User: I'm looking at an antibody against a cupin type-2 domain-containing protein from a Rhodospirillaceae bacterium. The site poses a mixed problem: acidic side chains sit beside prolines, small nonpolar residues and a few aromatics, and much of the surface is loop. A binder has to satisfy the charges without wasting the greasy parts. These are the sequences, with each chain numbered straight through from its first residue.
Target: MTHALAHTYDVSEREMIVETRDVRVHTLLLTAGQTIPWHKHSNVDDTFLCMTGKMTIRTDSEDAEISLKPGERYTAPAGVGHFVEPATDEGTKFLLIQAVGQHDYIPLDDPA
Starting antibody: VH: QVQLVQSGAEVKKPGSSVKVSCKASGYNFTRHRIHWVRQAPGQGLEWMGWIYPSSGTTQYNEKFKGRVTITADKSTSTAYMELSSLRSEDTAVYYCARGYNSLKYWGQGTTVTVSS VL: DIQMTQSPSSLSASVGDRVTITCKASQNIYLFFAWYQQKPGKAPKSLISSASTLQSGVPSRFSGSGSGTDFTLTISSLQPEDFATYFCQQFFGRIFTFGQGTKVEIK

Predicted complex (target, then binder):
């Protein structure tokens, strides 16, 4: 089942592996030019595990920019705004774990 | 400080083209979308499209049916909007703006007048 | 395209009045919504993003509410500098659209 807000950004592939009331685990493929827009979640952490390529995660806490290679992971805590894109034109595939809590999606503007 | 500085006013004849520039400074140009929004005299705001300079990806308002081309030059941190086959209805102030979702930073506007 | 309809088209009010402006979307746009202020001869200024998030430097007398299809901008106590035209905007669809604007005049 496509997520209710899935059309708010384009991904090349999405596979839901686990979906319960308070846990979502899926994989996503972003190719060149595709991004996960700035957003945050009220109740869940977003954990990213890079599978292929290289990915960049920007956050609005501490102005952090995180680069992940395959096998590396990062957790954006609930309430922290974040933005995700491929680090290179080759794109990136990653596992996304959204847990534990009721999922929402709050769009955010770019940081200053 | 984030700044967007646009090229000067232009007077054009119907059927010609105009290319407006938007020079960005004070931030990483490649990391933020640039939008183009126009406003005809006494009218509201009309979104024309955006570009993401990192990838060159664009999205356009279908109203312009391929008459608009938005480009970016990463080496000069400058975005461009070219509108072709100009008509008198294209007389407007053209703004560039930076924002991913809402538009926080705006250029000063460029007046384009199309008259015979 | 997602149409945004503002009400009223214009209004006149006195300093100190509470002013409300509404905007209705033609479909559910969740929180993908912003308010702008524009003074004559100037570029628009972002006031509120994500329906209710007040932008930096914007006076606290401005507030936004709503989600889905119905959104409201409130000025709790109108000041002389609030004379302007106000625009709503959706960014849910691939094509962004603005409301037609609401002109606020000070008596």
């Amino acid at each position: 089942m496509t997520h209710a807000l899935a059309h708010t950004y384009d991904v090349s592939e999405r596979e839901m592996i686990v979906e319960t009331r308070d846990v979502r685990v899926h994989t996503l493929l972003l190719t060149a030019g595709q991004t996960i827009p700035w957003h945050k979640h009220s109740n869940v952490d977003d954990t990213f595990l890079c599978m292929t390529g290289k990915m960049t995660i920007r956050t609005d806490s501490e102005d952090a920019e995180i680069s992940l290679k395959p096998g590396e992971r990062y957790t954006a805590p609930a309430g922290v705004g974040h933005f995700v894109e491929p680090a290179t034109d080759e794109g990136t595939k990653f596992l996304l774990i959204q847990a534990v809590g009721q999922h929402d999606y709050i769009p955010l503007d770019d940081p200053a | 400080q984030v700044q967007l500085v646009q090229s000067g006013a232009e007077v054009k004849k119907p059927g010609s083209s105009v290319k407006v520039s938007c020079k960005a400074s004070g931030y990483n140009f490649t990391r933020h979308r640039i939008h183009w929004v126009r406003q005809a005299p006494g009218q509201g705001l009309e979104w024309m499209g955006w570009i993401y300079p990192s990838s060159g990806t664009t999205q356009y308002n279908e109203k312009f049916k391929g008459r608009v081309t938005i480009t970016a030059d990463k080496s000069t941190s400058t975005a461009y909007m070219e509108l072709s086959s100009l008509r008198s209805e294209d007389t407007a102030v053209y703004y560039c703006a930076r924002g991913y979702n809402s538009l926080k930073y705006w250029g000063q506007g460029t007046t384009v007048t199309v008259s015979s | 395209d997602i149409q945004m309809t503002q009400s009223p088209s214009s209004l006149s009010a006195s300093v100190g009045d509470r002013v409300t402006i509404t905007c209705k979307a033609s479909q559910n746009i969740y929180l993908f919504f912003a308010w702008y202020q524009q003074k004559p001869g100037k570029a628009p200024k972002s006031l509120i993003s994500s329906a209710s998030t007040l932008q930096s430097g914007v006076p606290s007398r401005f507030s936004g509410s709503g989600s889905g299809t119905d959104f409201t901008l409130t000025i709790s106590s109108l000041q002389p500098e609030d004379f302007a035209t106000y625009f709503c905007q959706q960014f849910f669809g691939r094509i962004f659209t603005f409301g037609q604007g609401t002109k606020v005049e000070i008596k």
Light-chain S50N, in CDR-L2, swaps a small hydroxyl side chain for a larger amide. What does it do?

Advisor: First, a caution: the structures and the effects discussed here are all computed, not measured, so treat them as likely but unverified. This mutant ranks lower than the starting antibody. The model places neither version confidently against the target, so there are no reliable contacts to compare, and the result stays unexplained. Serine remains at light-chain 50, and the starting antibody is still the parent.

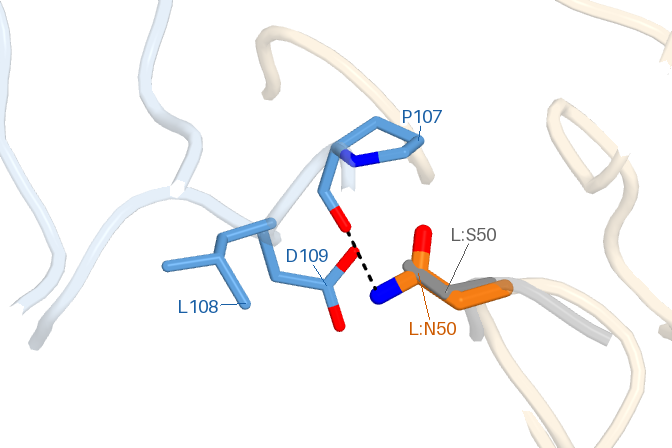
Light-chain S50N is shown with the old side chain in gray, the new one in orange, and target residues P107, L108 and D109 in blue. Dashes in these pictures mark polar contacts in a single prediction; some don't hold up in repeat predictions, and the text doesn't count them.

User: What about heavy-chain S54K? It puts a long, positively charged side chain in CDR-H2.

Advisor: It is more likely to bind, by the model. The parent offers no trustworthy contacts at this position, but in the mutant K54 lies against the target's E85 and forms a salt bridge with it. The likely reason is charge: lysine is positive and glutamate negative, whereas serine is neutral. K54 is kept, and this mutant becomes the parent.

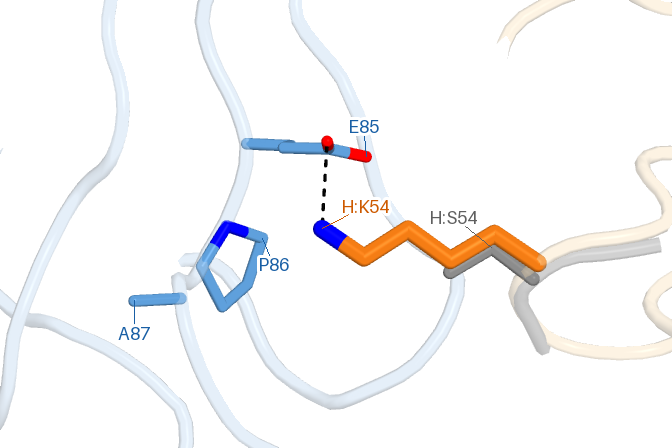
Heavy-chain S54K is shown with target residues E85, P86 and A87.

User: Nearby in CDR-H2, heavy-chain Y52I replaces an aromatic ring and its hydroxyl with a branched aliphatic chain. How does that fare?

Advisor: The predicted effect is strongly negative. In the parent, Y52 rests against the target's E85 and hydrogen-bonds to it. With I52, the model no longer settles on a dependable arrangement. Isoleucine is nonpolar and can't make that hydrogen bond, which probably contributes to the loss. Y52 stays, and the parent is unchanged.

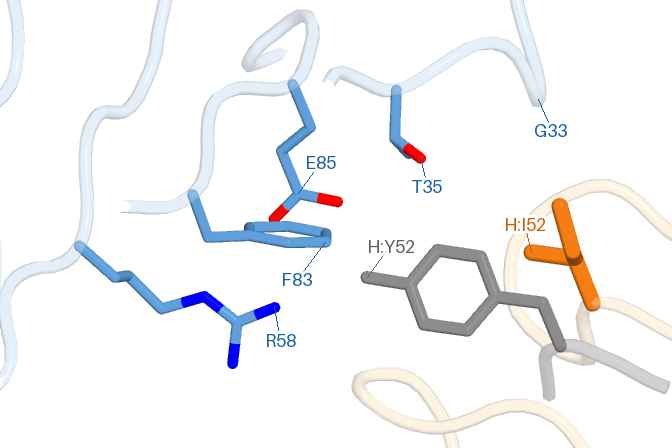
Heavy-chain Y52I is shown with target residues G33, T35, R58, F83 and E85.

User: Now CDR-H3. Heavy-chain S102Y trades a small side chain for a large aromatic one. Is that useful?

Advisor: It ranks lower. S102 hydrogen-bonds to the target's D109 through both its backbone and its side chain. Y102 keeps the backbone bond, but its side chain only makes contact with D109 instead of bonding to it. Light-chain S49 also loses its own hydrogen bond to D109. Tyrosine's bulk may be disturbing a spot that suits a small residue. The parent keeps S102.

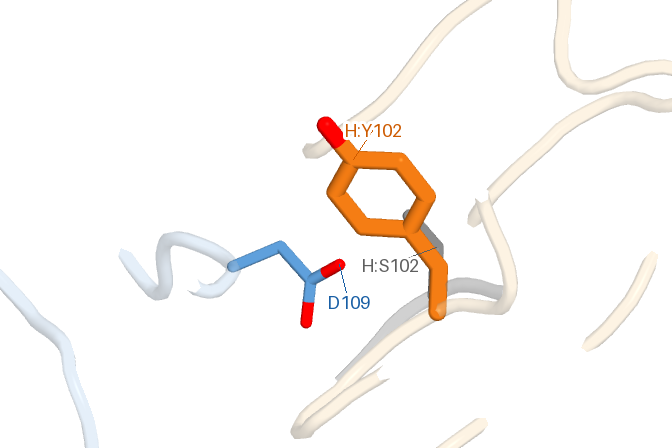
Heavy-chain S102Y is shown with target residue D109.

User: Next is a pair, heavy-chain G99S + light-chain L31F. One adds a small polar side chain in CDR-H3, and the other puts a ring in CDR-L1. What happens?

Advisor: The pair is computed to be highly unfavorable. In the parent, G99 makes only marginal contact with the target's D110, while L31 sits against P107. The mutant has no reliable placement, so neither new contact can be read. Because the mutations came together, the harm can't be assigned to one of them. Both are dropped, and the parent stands.

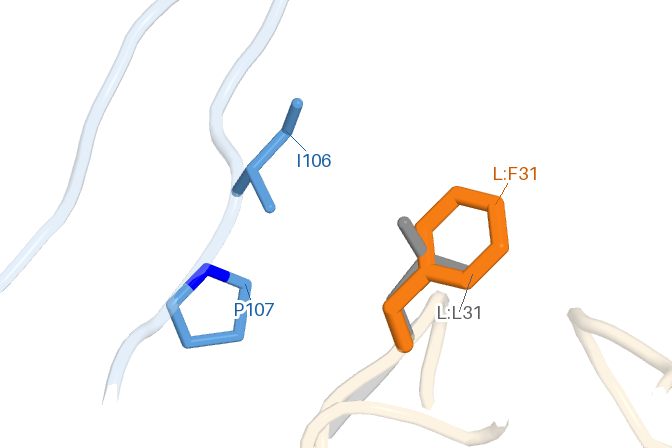
Light-chain L31F, from the paired mutant, is shown with target residues I106 and P107.

User: And light-chain Y30G + S50K? The first strips away a ring in CDR-L1, and the second adds a positive charge in CDR-L2.

Advisor: This mutant is less likely to bind, by the model. In the parent, Y30 lies against the target's L5, and the S50 side chain hydrogen-bonds to the backbone of P107. Neither contact can be confirmed in the mutant, whose pose is uncertain. Glycine has no side chain to replace the ring, but the pair doesn't show how much each mutation matters. The parent retains Y30 and S50.

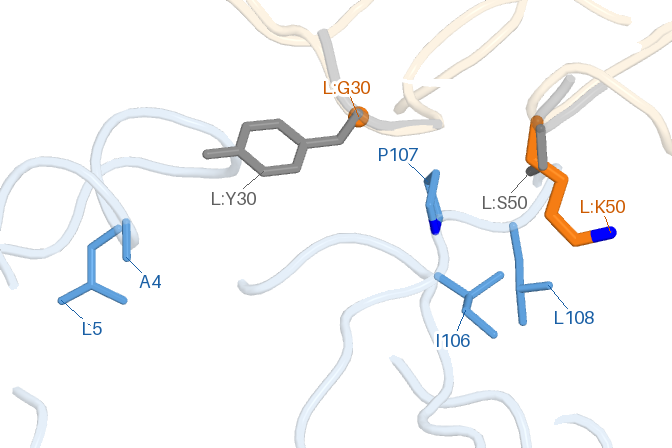
Light-chain Y30G and S50K are shown with target residues A4, L5, I106, P107 and L108.

User: Back at heavy-chain 102, what does S102K do? A positive charge near D109 sounds reasonable.

Advisor: It ranks far lower, despite the opposite charges. S102's paired hydrogen bonds to the target's D109 give way to a mutant the model can't place with confidence. Lysine, like tyrosine, is much larger than serine, so limited room is a plausible common reason. S102 remains in the parent.

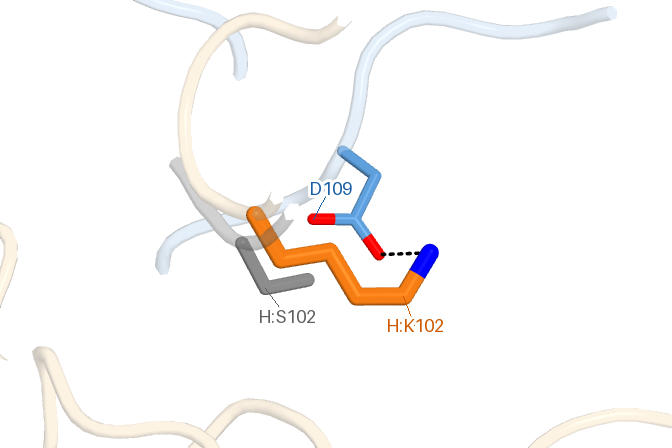
Heavy-chain S102K is shown with target residue D109.

User: Heavy-chain T57S is a gentler mutation in CDR-H2, removing one methyl group. Does it matter?

Advisor: The predicted effect is close to neutral. T57 touches the target's G33 only lightly, and S57 does the same. The two side chains are similar in size and both carry a hydroxyl, so a small difference is unsurprising. With no gain to justify a change, the parent keeps T57.

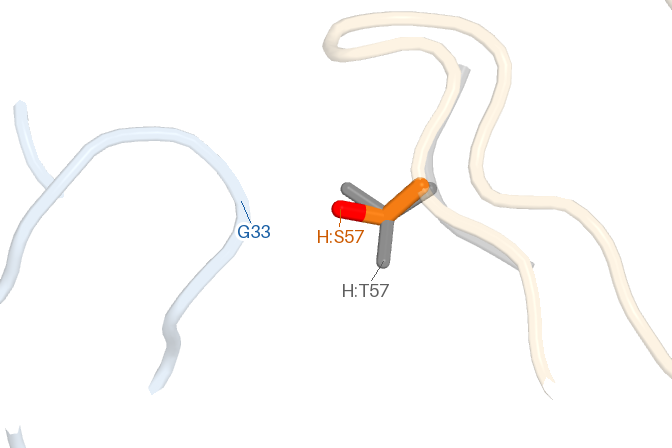
Heavy-chain T57S is shown with target residue G33.

User: Heavy-chain R98S replaces a long, charged side chain in CDR-H3 with a short, neutral one. How does it rank?

Advisor: It ranks lower. The R98 side chain hydrogen-bonds to the backbone of the target's P111, while S98 has no lasting contact with the target. Two other heavy-chain contacts also vanish: R31's backbone hydrogen bond to R58, and Y100's packing against W38. Serine is probably too short to replace arginine's reach. R98 stays in the parent.

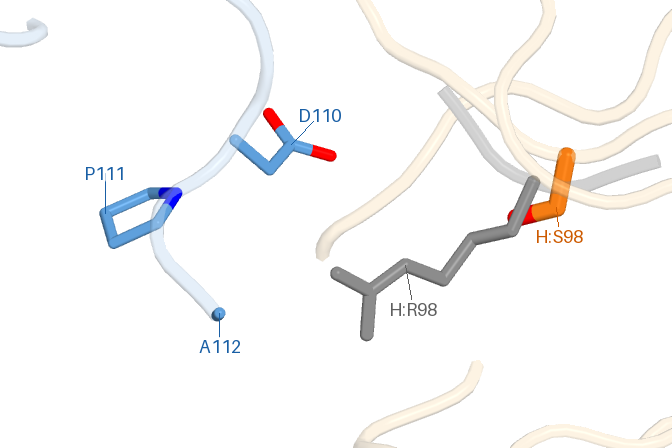
Heavy-chain R98S is shown with target residues D110, P111 and A112.

User: Would heavy-chain R98L do any better? It restores some bulk, but without the charge.

Advisor: No, it is also less likely to bind, by the model. Leucine can't supply the side-chain hydrogen bond that R98 makes to the backbone of P111, and the mutant's pose is unreliable. Losing that bond is an explanation that fits both the serine and leucine results. The parent still carries R98.

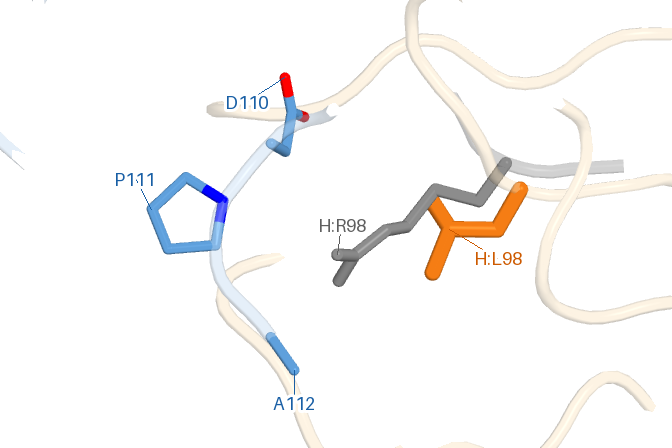
Heavy-chain R98L is shown with target residues D110, P111 and A112.

User: Light-chain Y30I swaps the CDR-L1 ring for an aliphatic side chain. What is the result?

Advisor: It ranks about level with the parent. Y30 rests on the target's L5, while I30 shifts to neighboring A4, so one nonpolar contact replaces another. Heavy-chain Y100 loses its contact with W38, yet the prediction hardly moves. Either side chain seems acceptable here. The mutation isn't adopted, and Y30 stays.

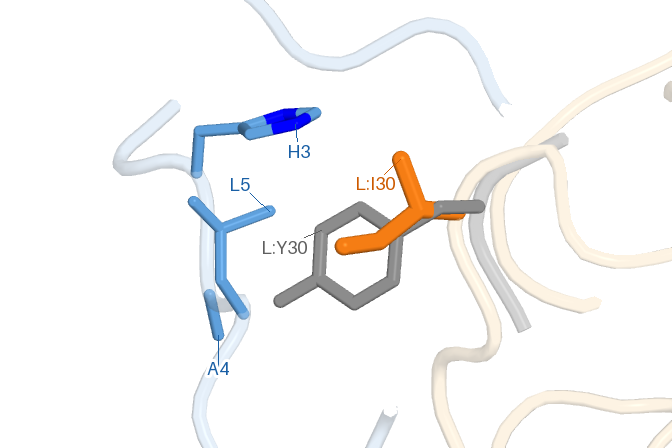
Light-chain Y30I is shown with target residues H3, A4 and L5.

User: Then there is heavy-chain T57S + light-chain S49D. The second puts a negative charge at a light-chain framework position.

Advisor: Together they are computed to be highly unfavorable. In the parent, S49 hydrogen-bonds to the target's D109; in the mutant, no contact can be read with confidence. T57S alone was nearly neutral in this same parent, so suspicion falls on S49D. Aspartate would bring a negative charge toward another one, and repulsion is a likely reason. Neither mutation is kept.

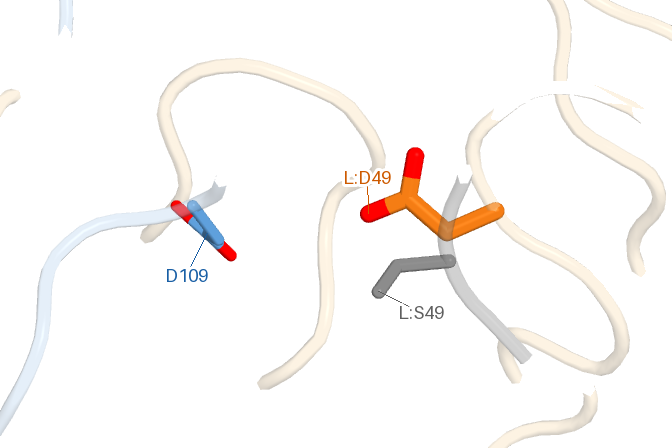
Light-chain S49D, from the paired mutant, is shown with target residue D109.

User: Heavy-chain Y100F removes just a hydroxyl from a CDR-H3 ring. Can so small a mutation matter?

Advisor: It ranks far higher. Y100 touches the target's P37, W38, F83 and D110. F100 gives up P37 and W38, holds F83 and D110, reaches T35, and gains a backbone hydrogen bond to D110. Elsewhere, heavy-chain T57 settles more fully on G33 and light-chain Q55 hydrogen-bonds to D109, though S102 loses its backbone bond to D109. Phenylalanine may suit this partly greasy pocket better because it has no hydroxyl to bury. F100 is carried forward in the new parent.

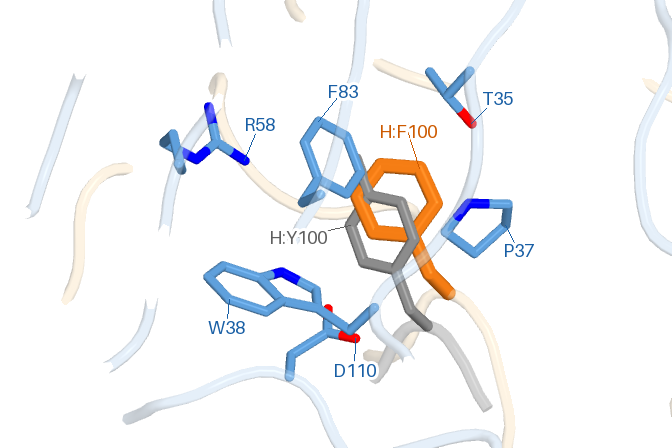
Heavy-chain Y100F is shown with target residues T35, P37, W38, R58, F83 and D110.

User: What follows from heavy-chain S55A + light-chain F32H? One removes a hydroxyl in CDR-H2, and the other exchanges a CDR-L1 phenylalanine for a more polar ring.

Advisor: The predicted effect is positive. S55 only grazes the target's G33, and A55 grazes A32 as well. Light-chain F32 contacts T8, Y105 and P107; H32 keeps the last two and trades T8 for A6. Histidine is still aromatic, which may help it hold those contacts, but the pair doesn't reveal which mutation brings the gain. Both enter the new parent.

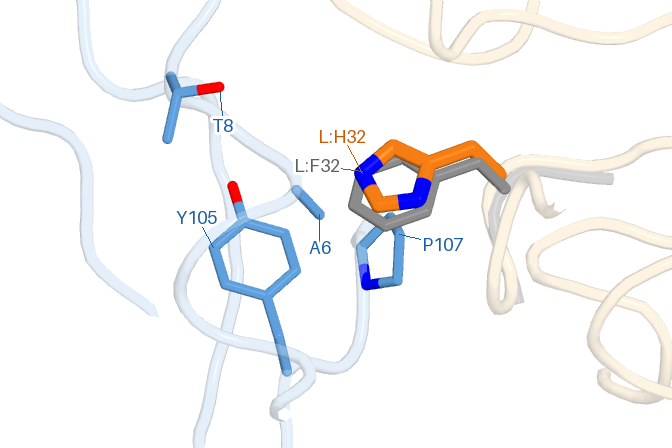
Light-chain F32H, from the paired mutant, is shown with target residues A6, T8, Y105 and P107.

User: Heavy-chain Y105K, late in CDR-H3, replaces a ring with a flexible charged chain. What does the model say?

Advisor: It ranks far lower. Y105 makes only a slight contact with the target's A112, and K105 keeps no stable one. The larger losses are in its heavy-chain neighbors: V2 leaves A112, R98 loses its bond to the backbone of P111, and F100 leaves T35. The ring may help support this region, an inference from those scattered losses. The parent keeps Y105.

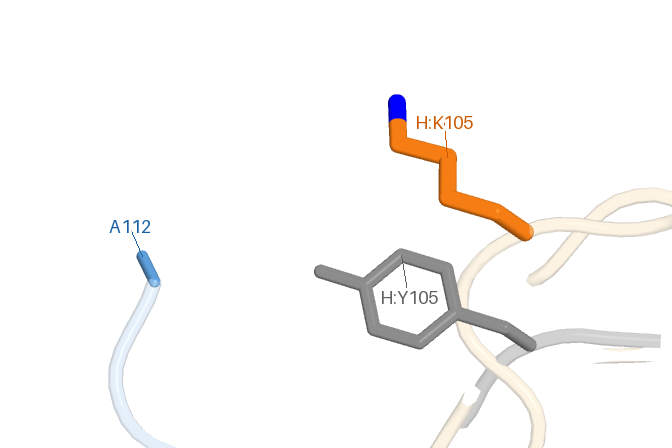
Heavy-chain Y105K is shown with target residue A112.

User: At light-chain 30 again, Y30W offers a bigger ring. Does the extra surface pay off?

Advisor: The model sees almost no difference. Y30 now sits against the target's H3, and W30 moves to A4 and L5. Other light-chain residues gain contacts too: H32 with T8, F92 with H7, and R94 with D10. More contacts don't bring a better prediction here, and the contact list doesn't say why. Y30 remains in the parent.

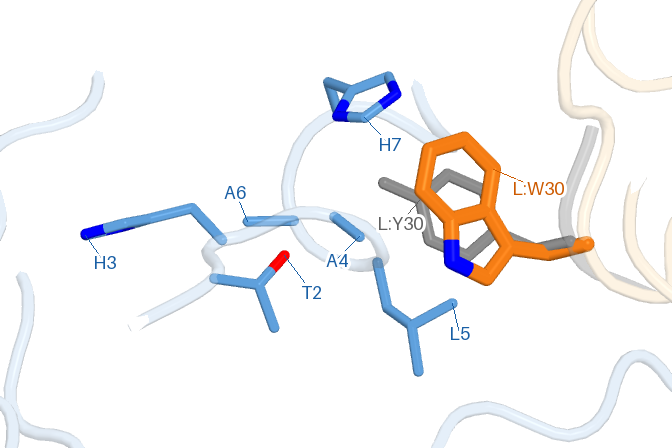
Light-chain Y30W is shown with target residues T2, H3, A4, L5, A6 and H7.

User: And light-chain L31N, which makes a nonpolar CDR-L1 position polar?

Advisor: It is less likely to bind, by the model. L31 lightly touches the target's Y105, I106 and P107. N31 sits against P107 and its side chain hydrogen-bonds to the backbone of Y105, so the contacts alone would suggest a gain. Perhaps a polar amide pays too much to leave water beside these largely nonpolar neighbors. L31 stays.

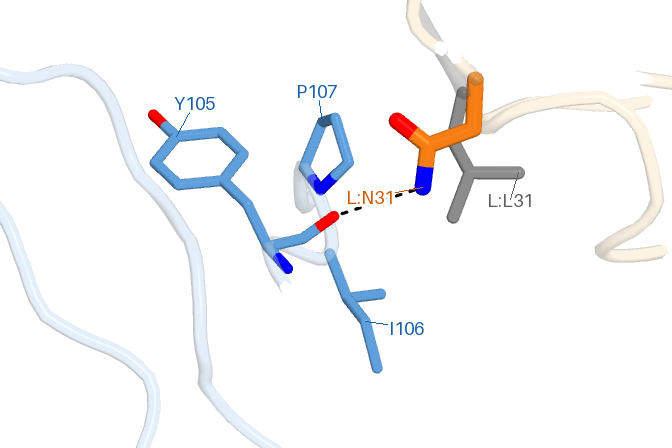
Light-chain L31N is shown with target residues Y105, I106 and P107.

User: Which antibody is best overall, then, and how does it differ from the start?

Advisor: The best is the current parent, which carries heavy-chain S54K + S55A + Y100F and light-chain F32H. It ranks far higher than the starting antibody, and the model now places it confidently.
Best antibody: VH: QVQLVQSGAEVKKPGSSVKVSCKASGYNFTRHRIHWVRQAPGQGLEWMGWIYPKAGTTQYNEKFKGRVTITADKSTSTAYMELSSLRSEDTAVYYCARGFNSLKYWGQGTTVTVSS VL: DIQMTQSPSSLSASVGDRVTITCKASQNIYLHFAWYQQKPGKAPKSLISSASTLQSGVPSRFSGSGSGTDFTLTISSLQPEDFATYFCQQFFGRIFTFGQGTKVEIK

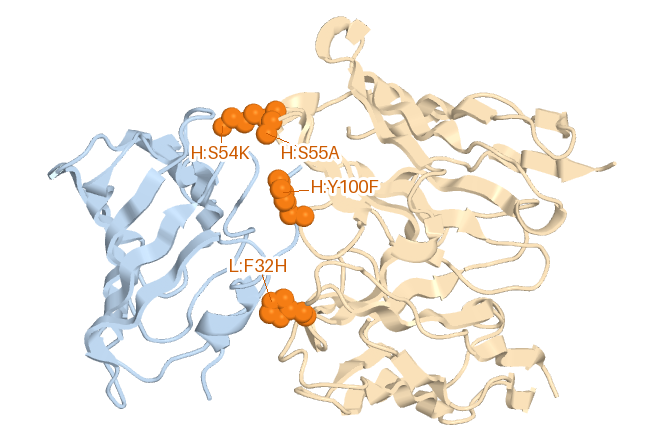
The whole complex is shown with the target in pale blue, the antibody in pale orange, and the side chains that differ from the start as orange spheres.

User: So what does this target want from a binder?

Advisor: The predictions favor matching each patch with its own chemistry. At E85, they favor a positive side chain at heavy-chain 54 and a tyrosine at 52, which can both touch and hydrogen-bond. Heavy-chain 100 favors phenylalanine near T35, F83 and D110. Heavy-chain 98 favors arginine, whose side chain reaches the backbone of P111; neither serine nor leucine replaces it. Heavy-chain 105 favors tyrosine over lysine.

Around D109, small hydroxyl side chains do well. Heavy-chain 102 favors serine over tyrosine or lysine, so an opposite charge isn't enough by itself. An acidic residue at light-chain 49 is best avoided, though that evidence comes from a pair. Light-chain 50 favors serine over asparagine; lysine there was tested only alongside Y30G.

Near P107, light-chain 31 favors leucine over asparagine, while phenylalanine was seen only in a losing pair. Histidine at light-chain 32 and alanine at heavy-chain 55 belong to a winning pair, so their separate value is open. Light-chain 30 accepts tyrosine, isoleucine or tryptophan about equally, and heavy-chain 57 accepts threonine or serine, so the model gives little reason to spend effort at either.